# Mutating a minibinder against molybdopterin synthase

The starting design is an 87-residue minibinder that rests its third and fourth helices on the molybdopterin synthase catalytic subunit from a Gemmatimonadota bacterium.

Target: MTEDVLEEAELVRFVTVPESGGVVCFSGVVRNHHEGQGVLRIEYSAARALAERKLRQVAEEVLEVTSAYRAAALHRLGTLEVGEASVLVAASAAHRDEAFRAARLLIDRLKETLPVWKREHFEDGTTGWVPGFTVADGDRAGGPPVVGPSAEVPPC

Starting design: SGELERELEEALERFEENDDPEELRAALRRVARRSGMSREMREFMERVESEIPEELEDEEIRKQALKFLVEFALEVLRELRERARRQ

The predicted pose of the binder on its target:
């Protein structure tokens, strides 16, 4: 969990291993609107220890069901301005198809399960709390590096 | 309403006195049944609570998470009341 600006290059470097032929990083960024209302900024909060535990669990699950080598995520807390990244996820794999699959699964599962809240500050001076099923921040230095087995991406 | 906020505030006071996380959990469940919060917010809070570990070695994580949920619910209720008063 961090209040610092998230850096994509650091997360990419963290998940990259010599065997990787594909690395995918996804950035969730603050938009300037929500449901037709102008947004000035967003405030994120989490129960840090619970959120970090869930992040580790989800990353481990992704590696168990994919052939990705590493998967990691970071979430920012505190007040973010429009255009700032609130969440980064990254995954590495032998080839691009599995790297994309792992990164997509990671962000989708985190959005479903993480105990993160957000408060939007609107242009009209009002605020609103919404459930943010977006990732609680993982430790940037100690993000959950998990090494998984090689496996084929299922054909669709 | 202010009565739901008072219930949560009293639970925090009792928790500070007796260090029993069940004070917090019970209050969250009572408020959820009577809350002016949206259905989506109530379901989210219940889902988050269900993810809190129950093992003995995780007691401090459980206390931190339940206290955070109560404090967050208070902030949401206070903002809903302030928004209504401003209108």
């Amino acid at each position: 969990m961090t209040e610092d600006v998230l850096e994509e290059a650091e997360l990419v470097r963290f998940v990259t291993v010599p065997e990787s032929g594909g690395v995918v990083c996804f950035s969730g960024v603050v938009r300037n609107h929500h449901e037709g209302q102008g947004v000035l900024r967003i405030e994120y909060s989490a129960a840090r220890a619970l959120a970090e535990r869930k992040l580790r669990q989800v990353a481990e699950e992704v590696l168990e069901v994919t052939s990705a080598y590493r998967a990691a995520a970071l979430h920012r807390l505190g007040t973010l301005e429009v255009g700032e990244a609130s969440v980064l996820v990254a995954a590495s794999a032998a080839h691009r198809d599995e790297a994309f699959r792992a990164a997509r699964l990671l962000i989708d599962r985190l959005k479903e399960t993480l105990p993160v809240w957000k408060r939007e500050h609107f242009e009209d001076g009002t605020t609103g709390w919404v459930p943010g099923f977006t990732v609680a921040d993982g430790d940037r230095a100690g993000g959950p590096p998990v090494v998984g087995p090689s496996a084929e991406v299922p054909p669709c | 309403s202010g009565e739901l906020e008072r219930e949560l505030e009293e639970a925090l006071e009792r928790f500070e006195e007796n260090d029993d996380p069940e004070e917090l959990r019970a209050a969250l469940r009572r408020v959820a049944r009577r809350s002016g919060m949206s259905r989506e917010m109530r379901e989210f809070m219940e889902r988050v609570e269900s993810e809190i570990p129950e093992e003995l070695e995780d007691e401090e994580i459980r206390k931190q998470a339940l206290k955070f949920l109560v404090e967050f619910a208070l902030e949401v209720l206070r903002e809903l009341r302030e928004r209504a008063r401003r209108q």

The binder's Phe44, Phe68 and Phe72 gather around target Trp117, while its Met41 and Val76 meet target Trp129. All structures and changes in binding described here are computed predictions, not measurements. Each trial mutates the reference, the best binder so far.

Trial 1. Q: What happens with aspartate in place of Ala65 and lysine in place of Phe68? A: The variant ranks far worse. In the reference, Ala65 touches target Leu50, and Phe68 covers target Ser45, Ala46, Ala47 and Trp117. Two charges may be too much for this largely nonpolar patch, but the variant cannot be placed reliably.

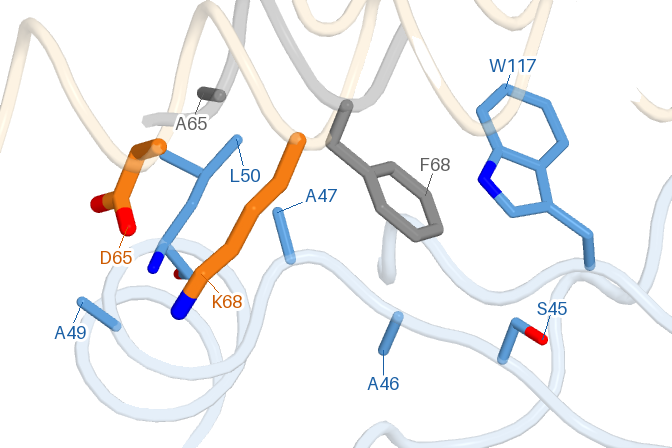
Aspartate in place of Ala65 and lysine in place of Phe68, overlaid on the reference near target Leu50 and Trp117, with old side chains gray, new ones orange and target residues blue. Here and below, any dashes link polar atoms that lie close in one sampled model; the text follows the consensus of the predictions, so the two can differ.

Trial 2. Q: How about tyrosine in place of Met41 and aspartate in place of Arg86? A: This pair comes out behind in the prediction. Met41 lies against target Trp129, Val130 and Pro131, whereas Arg86 has no lasting contact. The new pose is uncertain, though a rigid ring may fit less well than flexible methionine.

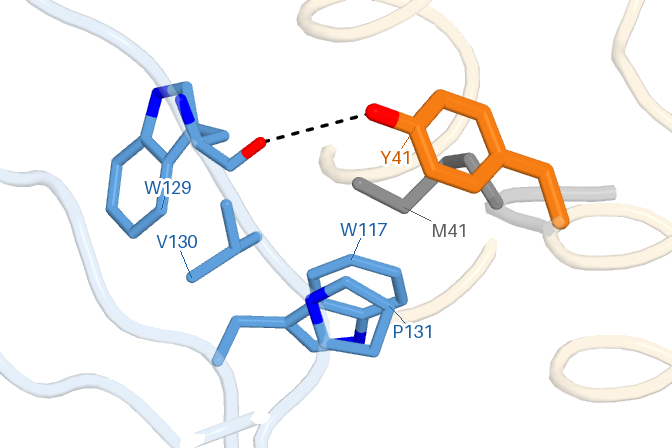
Tyrosine in place of Met41, beside target Trp129, Val130 and Pro131.

Trial 3. Q: What if tyrosine in place of Met41 accompanies asparagine in place of Arg83? A: The design ranks worse, with no dependable pose. Arg83 hydrogen-bonds to the backbone of target Thr127, which shorter asparagine may not reach. Two setbacks sharing Tyr41 cast suspicion on it without isolating it.

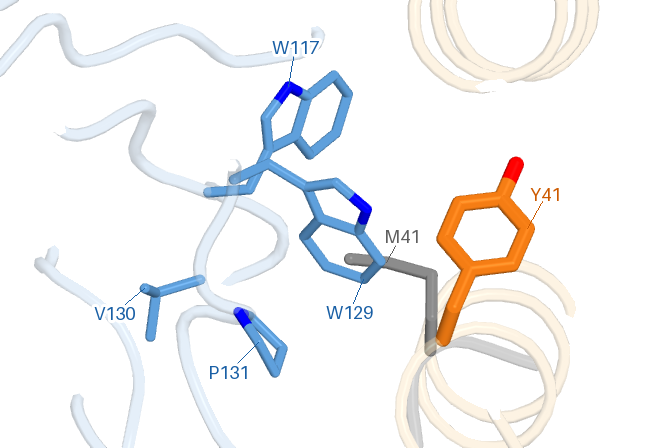
Tyrosine in place of Met41, with target Trp117, Trp129 and Pro131.

Trial 4. Q: What follows from tryptophan in place of Phe44 and phenylalanine in place of Leu69? A: The result ranks far worse. Both original residues touch target Trp117, and Phe44 also meets target Val116, Pro131 and Phe133. Larger side chains plausibly crowd this cluster, although their contacts remain unresolved.

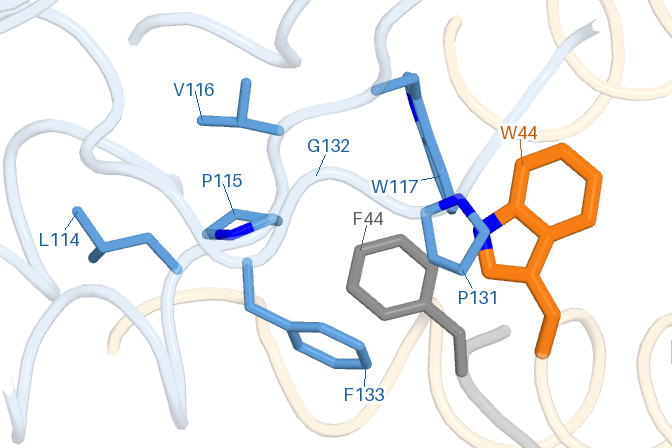
Tryptophan in place of Phe44, overlaid on the reference near target Trp117, Pro131 and Phe133.

Trial 5. Q: How does the binder fare with alanine in place of Arg47 and tryptophan in place of Phe72? A: It comes out behind in the prediction, its placement unclear. Alanine cannot reproduce arginine's hydrogen bond to the backbone of target Glu112. Tryptophan may be too bulky where Phe72 meets target Trp117 and Trp129.

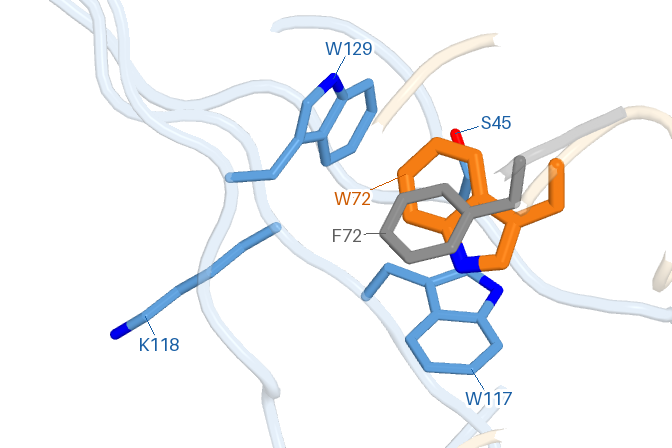
Tryptophan in place of Phe72, overlaid on the reference near target Trp117 and Trp129.

Trial 6. Q: What about isoleucine in place of Ala65 and leucine in place of Val76? A: Together they rank far worse. Ala65 sits against target Leu50, and Val76 against target Trp129. Both mutations stay nonpolar, so added bulk is a possible cause, with no trustworthy pose to confirm it.

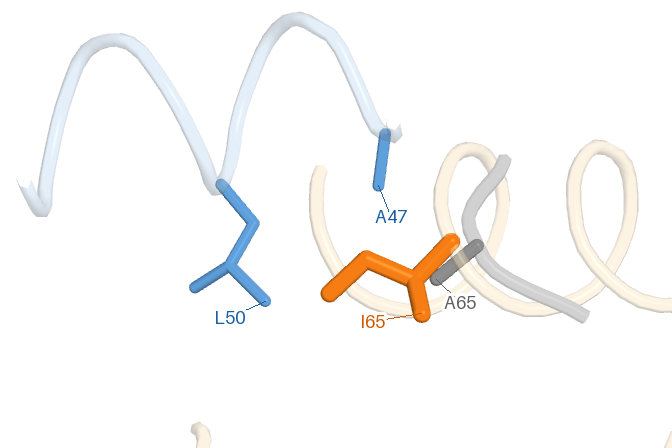
Isoleucine in place of Ala65, beside target Ala47 and Leu50.

Trial 7. Q: What comes of tyrosine in place of Ile61 and glutamine in place of Glu79? A: The variant comes out far behind in the prediction and finds no clear position. Tyrosine may fit poorly where Ile61 touches target Ala49 and Leu50. Neutral glutamine cannot keep the salt bridge from Glu79 to target Arg119.

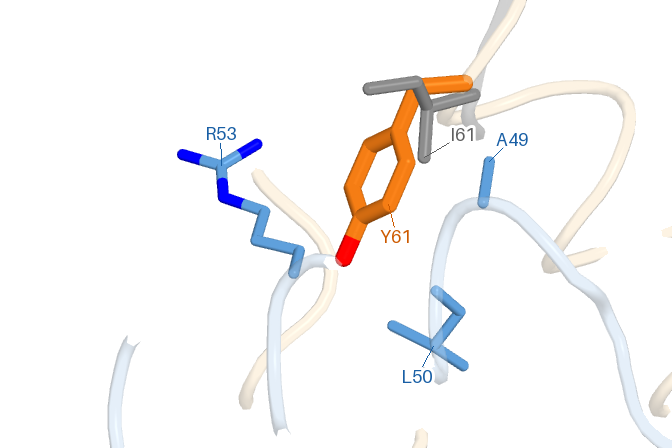
Tyrosine in place of Ile61, with target Ala49, Leu50 and Arg53.

Trial 8. Q: How do isoleucine in place of Gln64 and tyrosine in place of Phe72 compare with the reference? A: They rank far worse. Isoleucine lacks the amide that lets Gln64 hydrogen-bond to the backbone of target Ala49. Tyrosine might bury a hydroxyl against target Trp117 and Trp129, but the new geometry is undetermined.

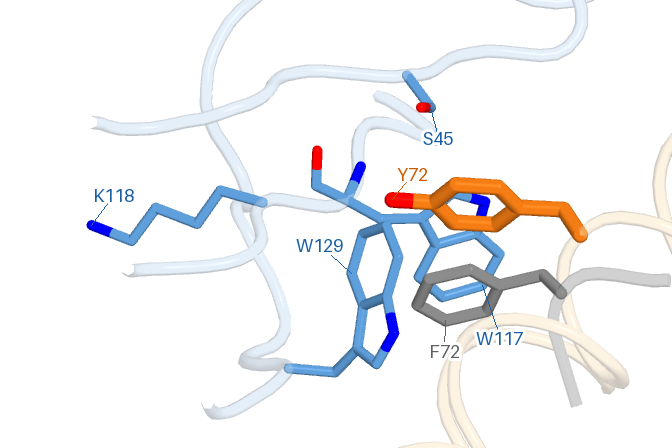
Tyrosine in place of Phe72, overlaid on the reference near target Ser45, Trp117 and Trp129.

Trial 9. Q: What happens with arginine in place of Glu43 and lysine in place of Phe68? A: The design ranks far better, and both mutations enter the reference. Glu43 has no stable partner, but Arg43 lies against target Val135 and hydrogen-bonds to the backbone of target Ala136. On the same loop, binder Glu40 gains a hydrogen bond to target Thr134, and binder Arg47 leaves target Glu112 for Val135. Lys68 keeps target Ala47 and Trp117 while losing Ser45 and Ala46. The added hold on the loop probably helps. Since Lys68 also appears in trial 1, either Asp65 hurts there or Arg43 outweighs a cost here, or both.

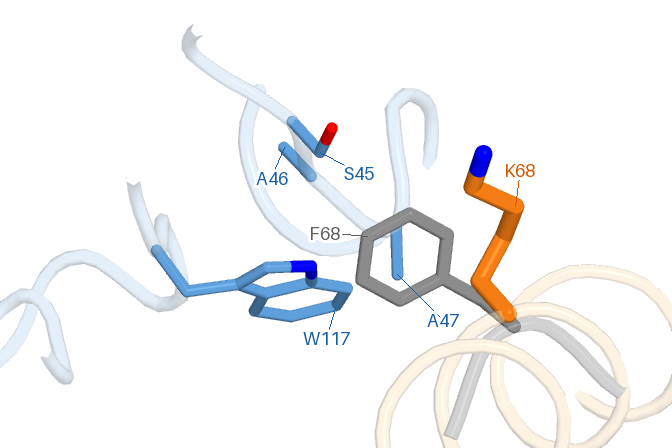
Lysine in place of Phe68, beside target Ser45, Ala46, Ala47 and Trp117.

Trial 10. Q: What about isoleucine in place of Arg47 and glutamate in place of Val48? A: This version ranks far worse and has no reliable pose. Arg47 now rests on target Phe133 and Val135, and Val48 on target Pro115 and Phe133. Burying a carboxylate there is likely costly, and isoleucine lacks arginine's reach.

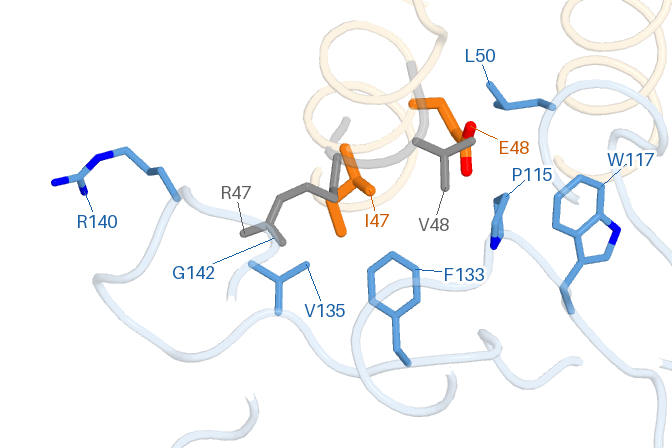
Isoleucine in place of Arg47 and glutamate in place of Val48, overlaid on the reference near target Pro115, Phe133 and Val135.

Trial 11. Q: What follows from aspartate in place of Glu40 and valine in place of Glu51? A: In the prediction, the pair comes out far behind. Shorter Asp40 loses target Pro131 and Thr134. Val51 forfeits the salt bridge to target Lys54 and only grazes target Leu50, Thr113 and Pro115. The binder shifts and its Arg43 releases the loop, suggesting that one or both glutamates steady the pose.

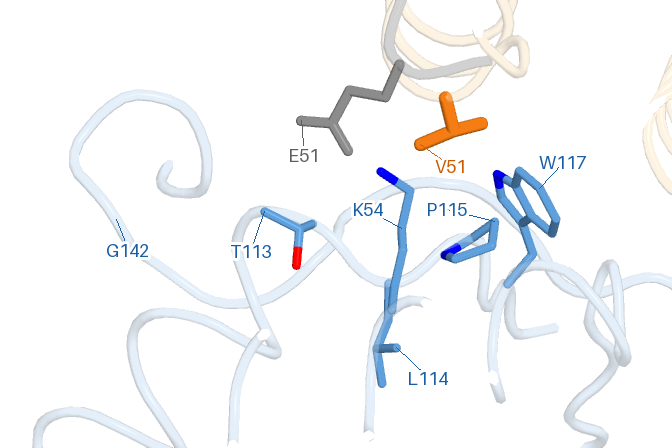
Valine in place of Glu51, with target Lys54, Thr113 and Pro115.

Trial 12. Q: How does the binder fare with tyrosine in place of Arg47 and phenylalanine in place of Leu69? A: It ranks far worse. Tyr47 keeps target Phe133 and Val135, adding Pro115 and a hydrogen bond to the Thr113 backbone. Phe69 extends beyond target Trp117 to Ala47 and Pro115. However, the binder moves, separating its Glu40 from target Thr134 and its Met41 from target Pro131, which may outweigh the gains.

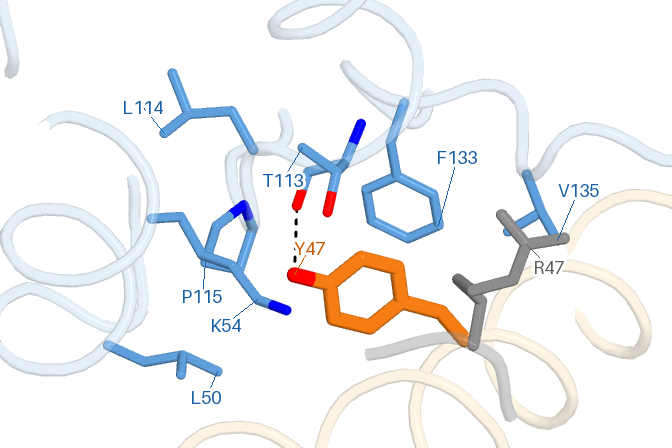
Tyrosine in place of Arg47, among target Thr113, Pro115, Phe133 and Val135.

Trial 13. Q: What comes of serine in place of Pro53 and aspartate in place of Ile61? A: The variant comes out ahead in the prediction and becomes the reference. Ser53 gives up proline's contact with target Arg53, and Asp61 keeps target Ala49 but not Leu50. Binder Glu55 takes over from Asp58 in forming a salt bridge with target Arg53 and adds a backbone hydrogen bond to it. Binder Glu51 gains target Leu50, while binder Gln64 and Ala65 lose their contacts. Removing proline may let the third helix adjust, but neither mutation is tested alone.

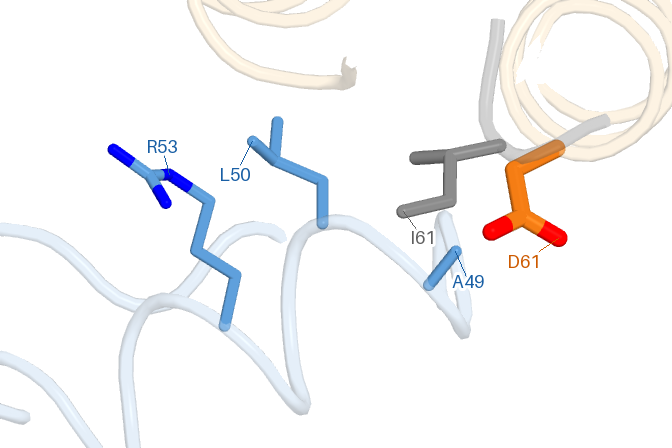
Aspartate in place of Ile61, beside target Ala49, Leu50 and Arg53.

Trial 14. Q: How about alanine in place of Arg43 and aspartate in place of Glu75? A: The design ranks about the same, so the reference stays. Ala43 retains target Val135 but loses Ala136 and Asp137, while Asp75 still touches target Trp129. Arginine's extra contacts look dispensable here, so trial 9 may owe something to removing Glu43.

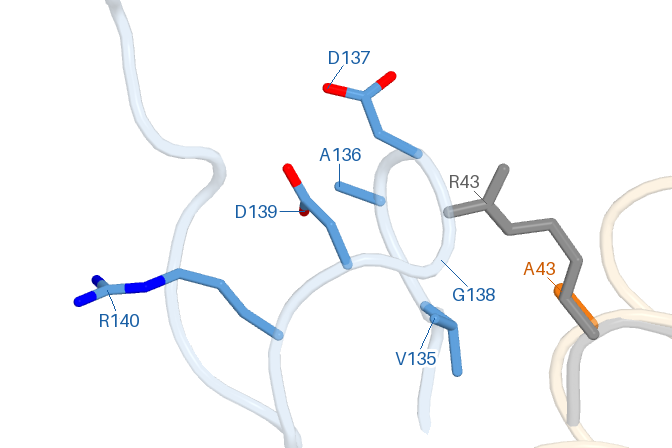
Alanine in place of Arg43, with target Val135, Ala136 and Asp137.

Trial 15. Q: What happens with arginine in place of Glu40 and asparagine in place of Glu51? A: They come out roughly level in the prediction and are not kept. Despite its reversed charge, Arg40 preserves the contact with target Pro131 and the hydrogen bond to target Thr134, suggesting that reach matters more than charge. Asn51 keeps target Leu50 without the salt bridge to target Lys54. Binder Val48, Glu55 and Leu69 also lose interactions, so the contacts do not fully explain the tie.

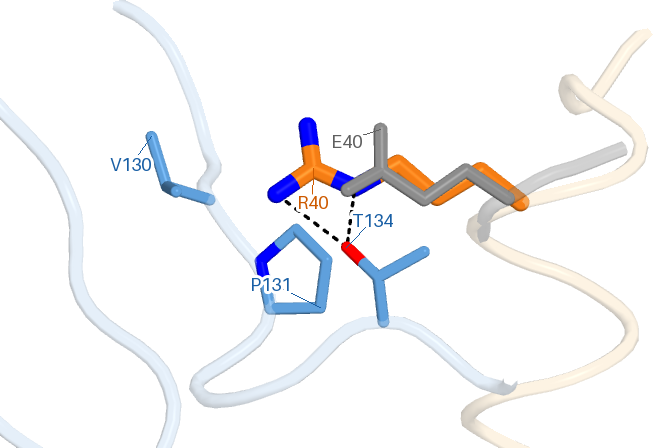
Arginine in place of Glu40, beside target Val130, Pro131 and Thr134.

Trial 16. Q: What about aspartate in place of Glu75 and methionine in place of Glu79? A: The ranking is essentially unchanged, and the reference stands. Asp75 stays against target Trp129. Met79 loses glutamate's hydrogen bonds to target Thr127 and Trp129 but still covers target Gly128 and Trp129, so packing may suffice here.

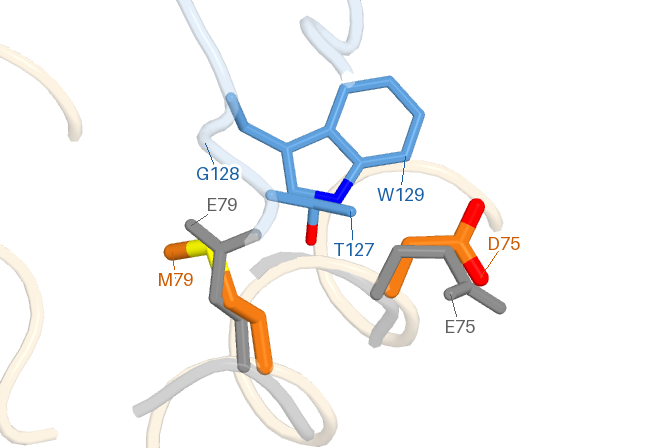
Aspartate in place of Glu75 and methionine in place of Glu79, with target Thr127, Gly128 and Trp129.

The best design comes from trial 13 and ranks far better than the start. It carries Arg43, Ser53, Asp61 and Lys68, and its interface is predicted with confidence.

Final design: SGELERELEEALERFEENDDPEELRAALRRVARRSGMSREMRRFMERVESEISEELEDEEDRKQALKKLVEFALEVLRELRERARRQ

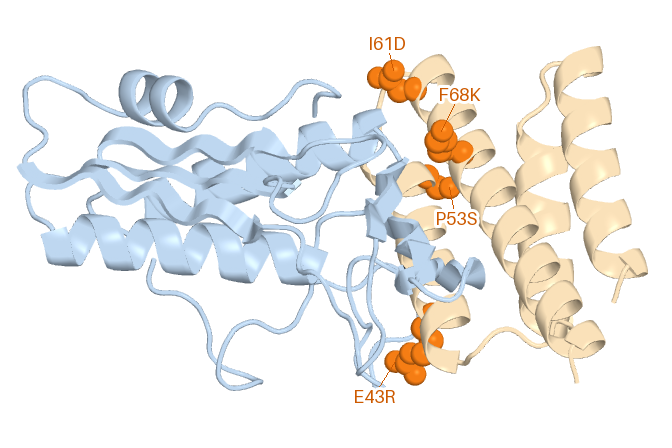
The final complex, with the target pale blue, the binder pale orange and side chains that differ from the start as orange spheres.

The predictions favor a nonpolar core of moderate bulk: binder Met41, Phe44, Leu69, Phe72 and Val76 over target Trp117, Trp129 and Pro131, with binder Val48 against target Pro115 and Phe133. Along the target's Phe133 to Val135 loop, they favor a long hydrogen-bonding side chain at binder position 40, arginine or alanine at 43, and arginine at 47. Polar binder residues suit the target helix carrying Arg53 and Lys54, notably Glu55 and either glutamate or asparagine at 51. At the edge, the binder tolerates lysine at 68, aspartate at 75 and methionine at 79.

The predictions disfavor enlarging the core residues, putting charge at binder position 48, or adding charge or bulk at 65. Because every trial pairs two mutations, each preference for a single position remains an inference.